The helical face of cgi121, a subunit of the Schizosaccharomyces pombe EKC/KEOPS complex, posed a mixed chemical problem. Nonpolar side chains lay beside closely spaced acidic and basic ones, so a binder had to cover greasy surface without stripping water from charges it could not satisfy. A 123-residue nanobody was varied against this site, each candidate being made from the running best. All structures and binding effects were computed rather than measured, and may be mistaken.

Target sequence: MILPLFPETQVHVFVYENVSNCAAIHEQLISQNPIYDYAFLDAATILYKKQVYSAIIRALEDRRDEQMKTKTIHSEVILSLSPKTEISSAFRQFSMTKKSKNIVVVKIDSKLTEEEEFERLDKLVEGNRVEFSDEELQKLIDFKVLKKNYKLDPSTLENPLASILSSIALRGYS

Starting nanobody: DVQLVESGGGLVQAGGSLRLSCAASGFTFSSYAMYWGRQAPGKGREWVSGISWRGGSTAYASSVKGRFTISRDNAKNTLYLQMNNLKPEDTALYYCAAGMFPYSTDEADYDYWGQGTQVTVSS

Backbone model:
Amino acid sequence: MILPLFPETQVHVFVYENVSNCAAIHEQLISQNPIYDYAFLDAATILYKKQVYSAIIRALEDRRDEQMKTKTIHSEVILSLSPKTEISSAFRQFSMTKKSKNIVVVKIDSKLTEEEEFERLDKLVEGNRVEFSDEELQKLIDFKVLKKNYKLDPSTLENPLASILSSIALRGYS
Amino acid sequence: DVQLVESGGGLVQAGGSLRLSCAASGFTFSSYAMYWGRQAPGKGREWVSGISWRGGSTAYASSVKGRFTISRDNAKNTLYLQMNNLKPEDTALYYCAAGMFPYSTDEADYDYWGQGTQVTVSS
């Protein structure tokens, strides 16, 4: 996918359900293995396509403006999902963990087609790929986790998109 | 109630300049990407320009690039369009729009619309 504001930046997003090897992937991320240079998100924290794309766009804007707070663009995407500025909280709340079952995987600055990137990623992830869509994401979300991460109350839970996108946009400016 | 109110249109000779404003109220302005569009008589809507939440990223239609400048002042809840070197083909109703997604040229992603301000460029 090409984002209109970043026309030279190719982005791919993949969704896997029933992932059996999150612990092994987590070990590789800790070891900083370059083959695993993706953002691995817990799908229990992701409800919308627009949620993921808004975090990506914020990370890309911060990179262009030399305002990144983390070492890589993929770690910056994880931070950008958070309403808080603290890096460790963002990773604790949104990153895939050893216990995750479903994941969202983001590749930024890809030099590959979506299918080529999928073929590489599919060698790393033991799970079932599903479509990156709001329909599929709704099946994988944990609404208790979403409510906690974005401090949603009963009035915002009927349409949480506005609150979530505002949190991503306003982090560090409110 | 959400309101987007454009101003600054009018009659101007070719080669002239105008500055449009769009005053926003009723929503958190800084959490929205903002857009200018236009519609000439008897024509479809044309996307003109867009600007991200904080104003760091801008984009323009090829027909206006280099002549028009989009900007925003989040402290004043105001969007601007500086239009220079105006041509008769720039004659249109100019309207602002707001979308919560950080950037899109698809009108289906826009949440709010202004009524528009008329710009007429004479030869």

Numbering ran sequentially along each chain, without an antibody scheme, and all mutations were in the binder. At the start, the binder's CDR1 hydrogen-bonded through S31 to target S166. CDR2 faced the charged target residues R58, E61 and R64, while CDR3 packed residues 100 to 103 against the site and paired D109 with target K50.

## Candidate 1

With S57→I + M100→L, the binder was predicted to bind about as before, and the starting design was retained. In CDR2, I57 gave up serine's hydrogen bonds to target E61 and R64 and instead lay against those residues, L5 and F6. In CDR3, L100 covered target A162 and L165 as methionine had. Binder S31 also lost its bond to target S166. Added packing may have offset the polar losses.

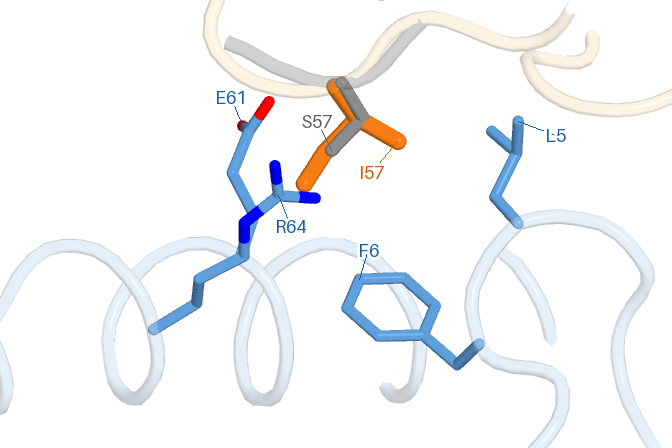
S57→I, with the old side chain in gray, the new one in orange and target L5, F6, E61 and R64 in blue. In every panel, a dashed line is a polar contact in that particular model; a bond that most other predictions lack is treated as absent in the text.

## Candidate 2

The M100→L + F101→Y variant was expected to keep roughly the affinity of the running best and was not adopted. Both CDR3 positions kept their partners, with the ring at 101 still against target K50 and Y53. Elsewhere, binder S31 and S57 lost hydrogen bonds to target S166 and E61, respectively, while some new packing appeared, including binder W53 against target I57.

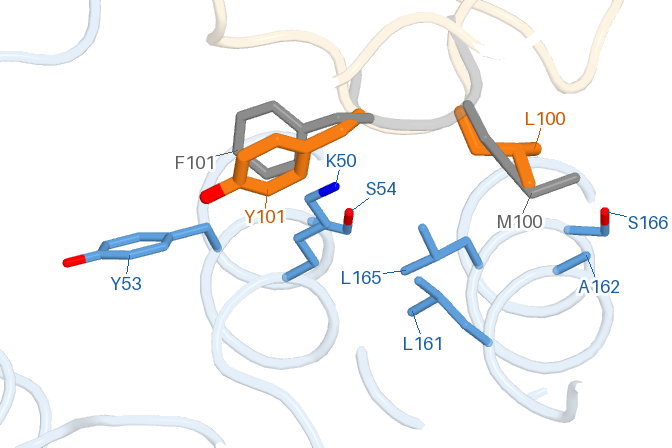
M100→L + F101→Y beside target K50, Y53, A162 and L165.

## Candidate 3

T28→R + M100→L appeared to have no appreciable effect on modelled binding, so the starting design stayed. In CDR1, the longer R28 rested on target L170, which threonine had only grazed. L100 again preserved methionine's contacts, and binder S31 again lost its bond to target S166.

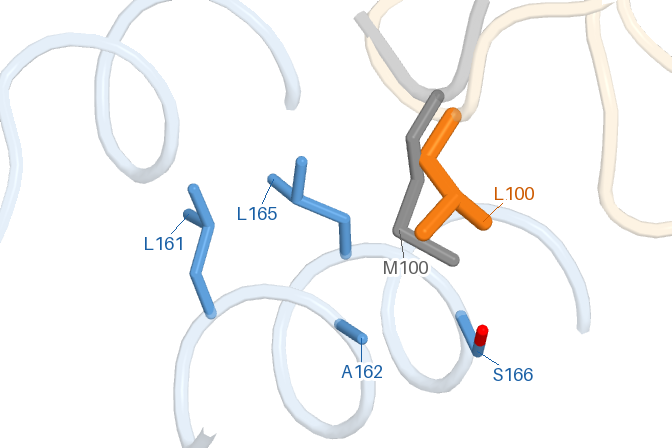
M100→L beside target L161, A162, L165 and S166.

## Candidate 4

S31→A + M100→L was flagged for a predicted affinity gain and became the running best. In CDR1, S31 had touched and hydrogen-bonded to target S166, whereas A31 sat against target L170. L100 remained on target A162 and L165. Because leucine had featured in three neutral candidates, alanine was the likelier contributor, perhaps because a methyl group suited the neighbouring target leucine. Neither mutation was tested alone.

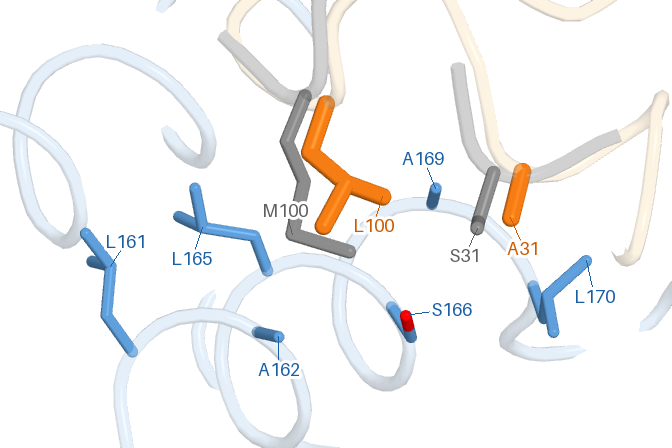
S31→A + M100→L beside target A162, L165, S166 and L170.

## Candidate 5

The A31→S + R54→Y variant looked like a far worse binder than the running best in the prediction and was discarded. In CDR2, R54 had contacted target Y173 and hydrogen-bonded to the backbone of target A169, despite the nearby positive charge of target R58. The variant could not be placed reliably, leaving its contacts unknown. Disturbing those interactions, or the fit of binder A31 against target L170, may have outweighed any relief of repulsion.

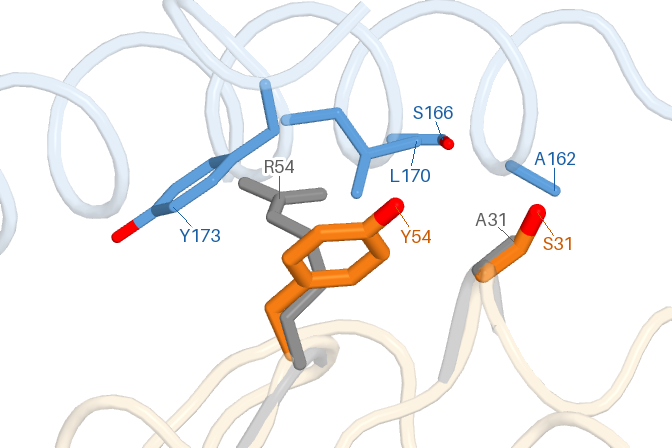
A31→S + R54→Y, with the old binder laid onto the new pose, near target A162, S166, L170 and Y173.

## Candidate 6

With A31→S + F101→W, the binder was predicted to bind far less readily, and both mutations were dropped. A31 had contacted target L170, and F101 target K50 and Y53, but no dependable binding geometry emerged for their replacements. The indole may have been too bulky, although its effect could not be separated from that of serine.

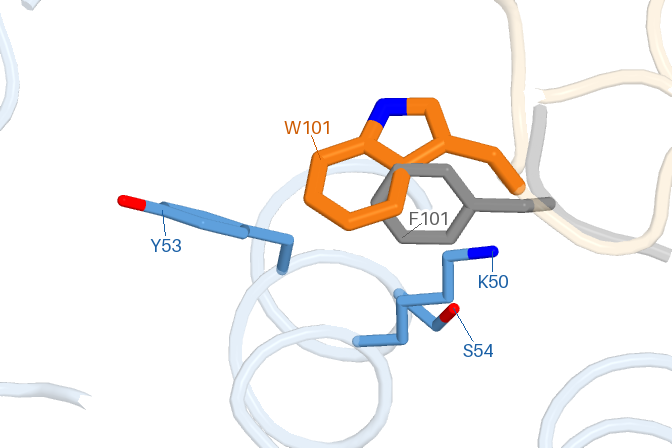
F101→W with target K50, Y53 and S54.

## Candidate 7

The A31→S + S104→D variant was expected to lose affinity and was set aside. S31 recovered its hydrogen bond to target S166 and still touched L170, while CDR3 position 104 made no consistent contact in either form. Binder D109 lost its salt bridge to target K50, and binder F101 shifted from target Y53 to L165. The added charge might have unsettled CDR3, but serine at 31 was also suspect, having recurred in three unfavorable candidates.

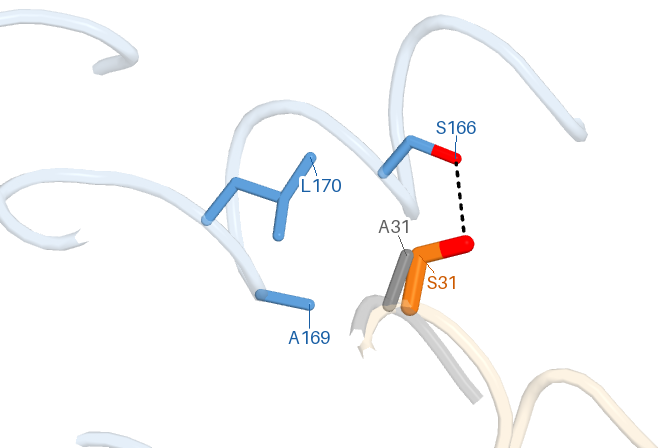
A31→S beside target S166, A169 and L170.

## Candidate 8

G56→R + Y103→F appeared to improve modelled binding greatly, and both mutations were carried forward. In CDR2, G56 had offered only a backbone hydrogen bond to target R64. Arginine kept this, lay along target E61 and D65, formed salt bridges with D62 and D65, and hydrogen-bonded to Q67 and the E61 backbone. This acidic patch plausibly compensated for the proximity of target R64. In CDR3, F103 contacted target P4 and L5, where tyrosine had contacted L3, P4 and I57. The share of the gain due to each mutation was unresolved.

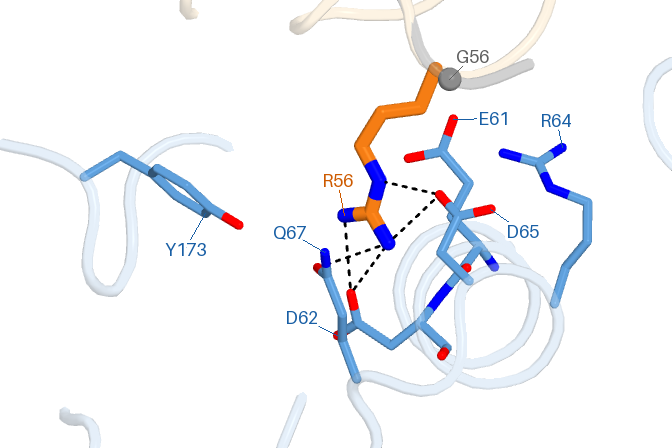
G56→R beside target E61, D62, R64, D65 and Q67.

## Candidate 9

A31→L + W53→Y + F103→L was flagged for a large predicted affinity loss and was not kept. Beforehand, A31 had fitted against target S166 and L170, W53 in CDR2 against target R58 and A169, and F103 against target P4 and L5. The new complex was too uncertain for contacts to be assigned. Enlarging a small residue while shrinking two aromatic ones may have spoiled the fit across all three loops.

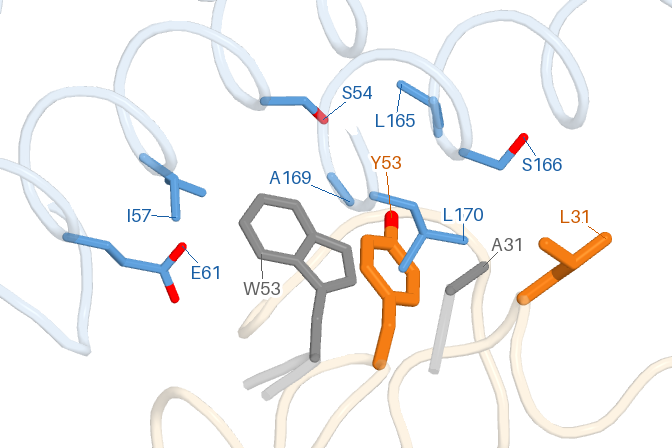
A31→L + W53→Y with target S54, I57, S166, A169 and L170.

## Candidate 10

The A31→V + R56→G + F103→Y variant looked far worse than the running best in predicted binding and was rejected. V31 and Y103 kept the target partners of the residues they replaced. Glycine, however, forfeited all of arginine's side-chain interactions with the acidic patch, leaving the backbone bond to target R64. That was the most visible loss, though the other mutations could have contributed.

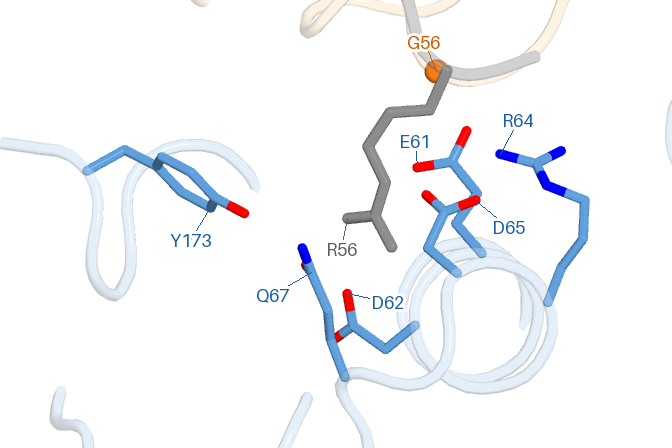
R56→G beside target E61, D62, R64, D65 and Q67.

## Candidate 11

With A31→S + R56→G, the binder was computed to bind far less readily, and the running best stood. S31 touched target S166 and L170 as alanine had, while G56 again lacked the salt bridges to target D62 and D65. Binder F103 was present this time, so it was evidently insufficient to sustain the predicted gain with these two positions reverted.

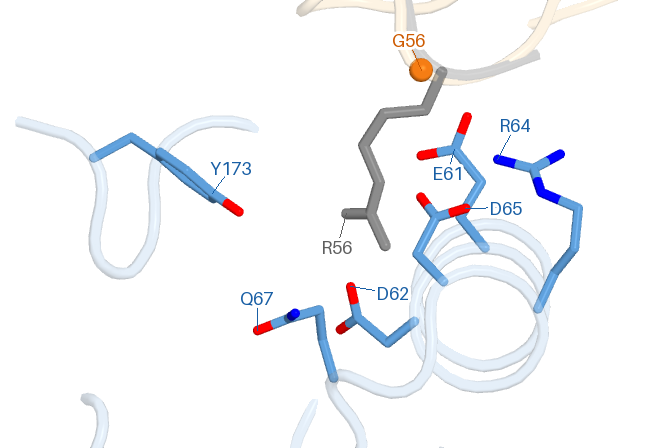
R56→G with target E61, D62, D65 and Y173.

## Candidate 12

The S52→T + R56→S + A59→L variant was expected to gain slightly in affinity and became the running best. All three mutations lay in CDR2. T52 kept the hydrogen bond to target E61 and added packing against it. S56 surrendered arginine's salt bridges but hydrogen-bonded to target E61 and retained the backbone bond to R64. L59 only brushed target P4 and L5, much as alanine had brushed L5. The salt bridges thus seemed dispensable here, possibly because small hydroxyl-bearing residues engaged target E61 well.

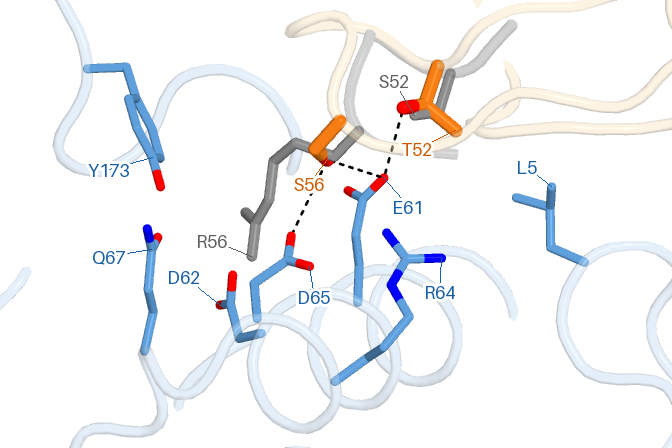
S52→T + R56→S beside target L5, E61, D62, R64 and D65.

## Candidate 13

G50→A + S56→R + A108→S appeared to leave modelled binding essentially unchanged and was not adopted. R56 rebuilt its network with target E61, D62, D65 and Q67. Binder positions 50 in CDR2 and 108 in CDR3 had no lasting target contact before or after. Elsewhere, binder F101 and T105 lost target I57 and P4, while binder L100 and F103 gained target S166 and L3. Arginine and serine may have been comparable at 56, unless the accompanying mutations masked a difference.

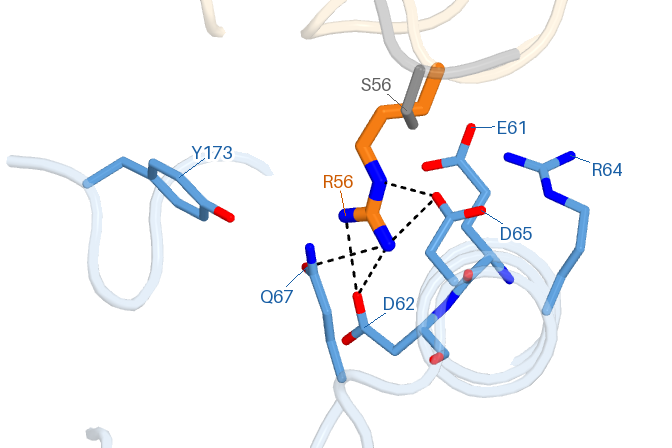
S56→R beside target E61, D62, R64, D65 and Q67.

## Candidate 14

G55→D + F103→Y was flagged for a large predicted affinity loss and was discarded. CDR2 position 55 made no stable target contact as either residue, and Y103 touched target P4 as well as L5. The losses lay elsewhere: binder S56 no longer bonded to target E61, and binder F101 and T105 left target I57 and P4. Aspartate might have strained the loop or been repelled by the acidic patch, but a penalty from the tyrosine hydroxyl could not be excluded.

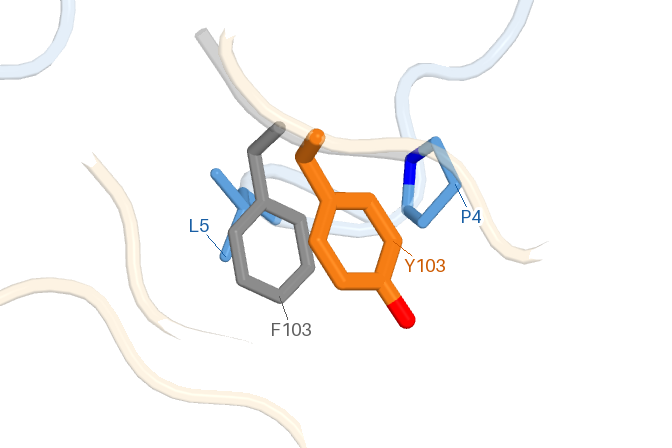
F103→Y beside target P4 and L5.

## Candidate 15

The S30→N + L100→I variant looked like a better binder than the running best in the prediction and replaced it. In CDR1, N30 skimmed target L170 and Y173, where serine had skimmed only L170. I100 lay against target L165 and S166 rather than A162 and L165, and binder T28 lost contact with target L170. The β-branched isoleucine may have fitted this helix more closely, but the contacts did not clearly explain the gain.

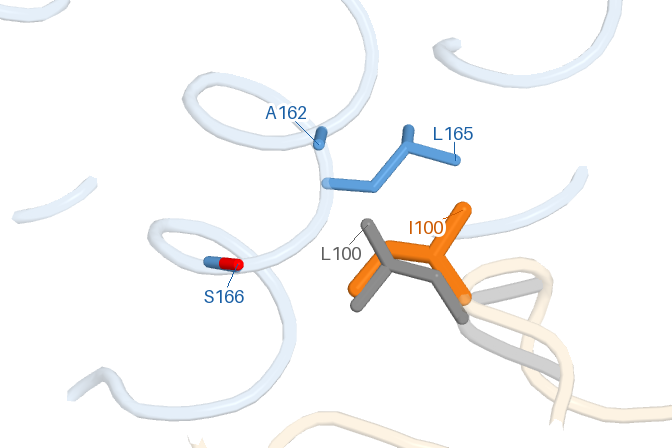
L100→I beside target A162, L165 and S166.

## Candidate 16

With A108→S, the binder was predicted to bind much as before, and alanine was retained. Neither residue at this CDR3 position engaged the target steadily, so the added hydroxyl presumably had little to gain or disturb.

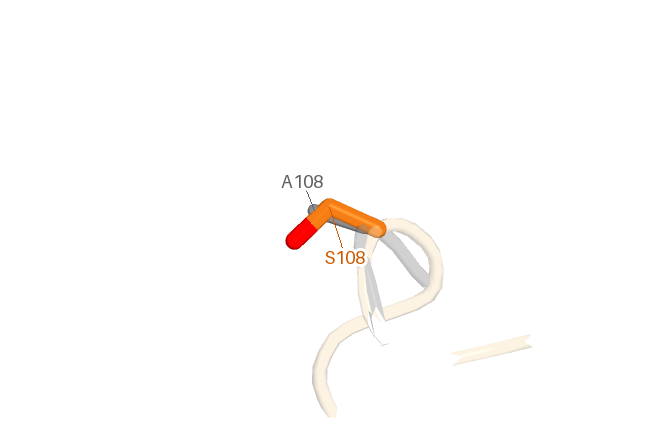
A108→S, with no target residue close enough to be drawn.

## Candidate 17

The S56→R + E107→F variant was expected to gain a little affinity and became the running best. R56 again replaced serine's bond to target E61 with a wider network, including salt bridges to D62 and D65. Binder S57 added a backbone hydrogen bond to target E61, while binder T52 lost its packing there. CDR3 position 107 had no persistent contact in either form. Both mutations made the binder more positive, which might have suited the acidic patch, but neither could be credited alone.

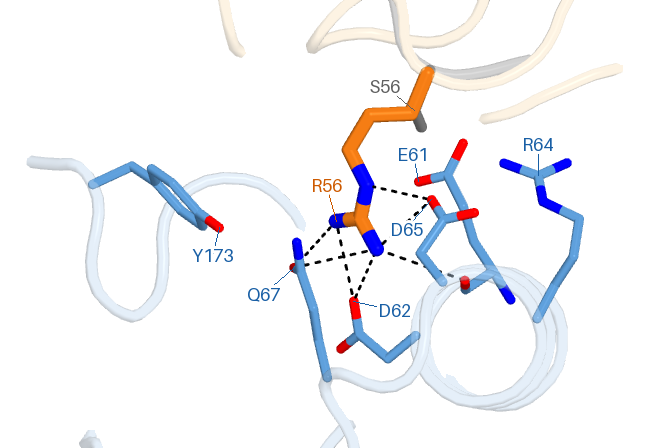
S56→R with target E61, D62, D65, Q67 and Y173.

## Candidate 18

F101→W appeared to impair modelled binding, and phenylalanine was kept. Tryptophan still contacted target K50 and Y53 but no longer reached I57. Binder D109 lost its salt bridge to target K50, and binder R54 and S57 lost hydrogen bonds involving target A169 and E61, despite some added packing in CDR1 and CDR2. This single mutation suggested that the larger ring disturbed the seating of the binder, consistent with candidate 6 and with the tolerance of tyrosine in candidate 2.

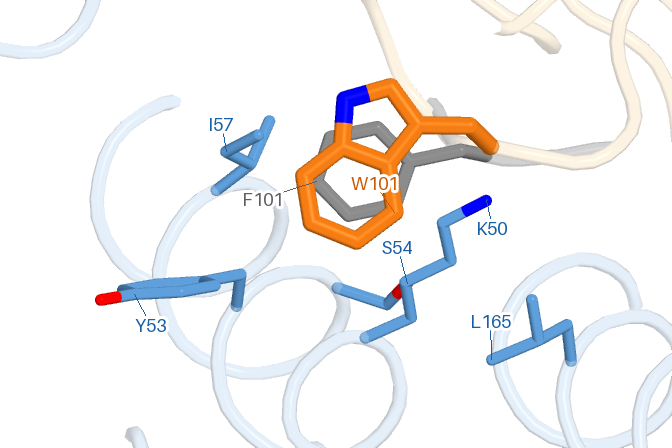
F101→W beside target K50, Y53, S54, I57 and L165.

## Candidate 19

N30→S + S57→T + A108→S was flagged for a predicted affinity loss and was not carried forward. S30 lost asparagine's glancing contact with target Y173. T57 kept the contact with target L5 and the side-chain bonds to E61 and R64, but exchanged a backbone bond to E61 for packing. Binder position 108 again had no steady contact. Since A108→S alone had been neutral, the cost probably arose at binder position 30, 57 or both.

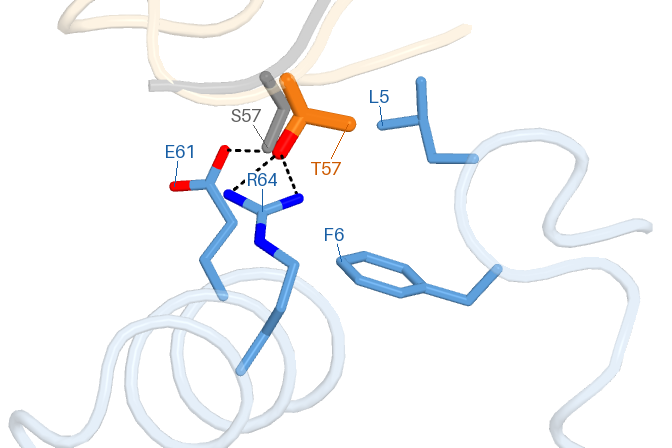
S57→T beside target L5, F6, E61 and R64.

## Final design and site preferences

Candidate 17 was the best design overall, with a confidently modelled interface and far better predicted binding than the start. It carried S30→N + S31→A + S52→T + G56→R + A59→L + M100→I + Y103→F + E107→F.

Final nanobody: DVQLVESGGGLVQAGGSLRLSCAASGFTFNAYAMYWGRQAPGKGREWVSGITWRGRSTLYASSVKGRFTISRDNAKNTLYLQMNNLKPEDTALYYCAAGIFPFSTDFADYDYWGQGTQVTVSS

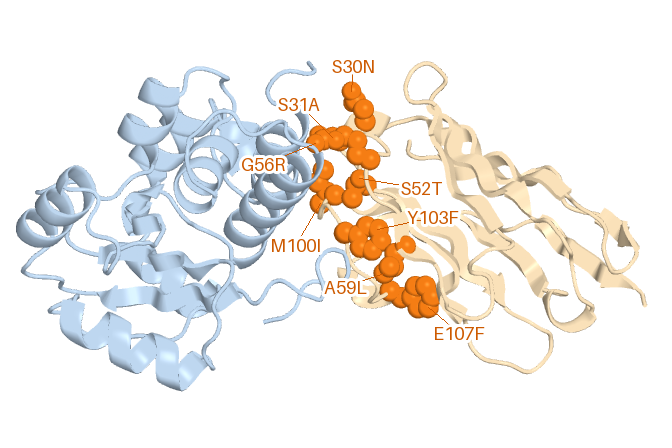
The whole final complex, with the target in pale blue, the binder in pale orange and side chains that differ from the start as orange spheres.

The predictions favored a polar CDR2 organized around target E61, with small hydrogen-bonding side chains at binder positions 52 and 57. Position 56 suited either arginine, reaching target D62 and D65, or serine, bonding to target E61 in a binder that also carried T52 and L59. Every running best retained W53 against target R58 and A169, and R54 against target Y173.

Around this polar region, the predictions favored closely sized nonpolar residues: alanine at 31 against target S166 and L170, isoleucine at 100 against target A162, L165 and S166, phenylalanine at 101 against target K50, Y53 and I57, and phenylalanine at 103 against target L5. Binder P102 covered target S54 and I57, and binder D109 paired with target K50. Binder N30 and F107 arrived in favorable pairs but had no clear contact role.

The clearest choice to avoid was tryptophan at binder position 101. Serine or larger residues at 31, tyrosine at 53 or 54, aspartate at 55 or 104, a return to glycine at 56, and leucine or tyrosine at 103 also accompanied predicted losses, though only in combination with other mutations. Overall, the predictions favored hydrogen-bond donors facing the acidic patch, flanked by hydrophobic side chains that covered the site without crowding it.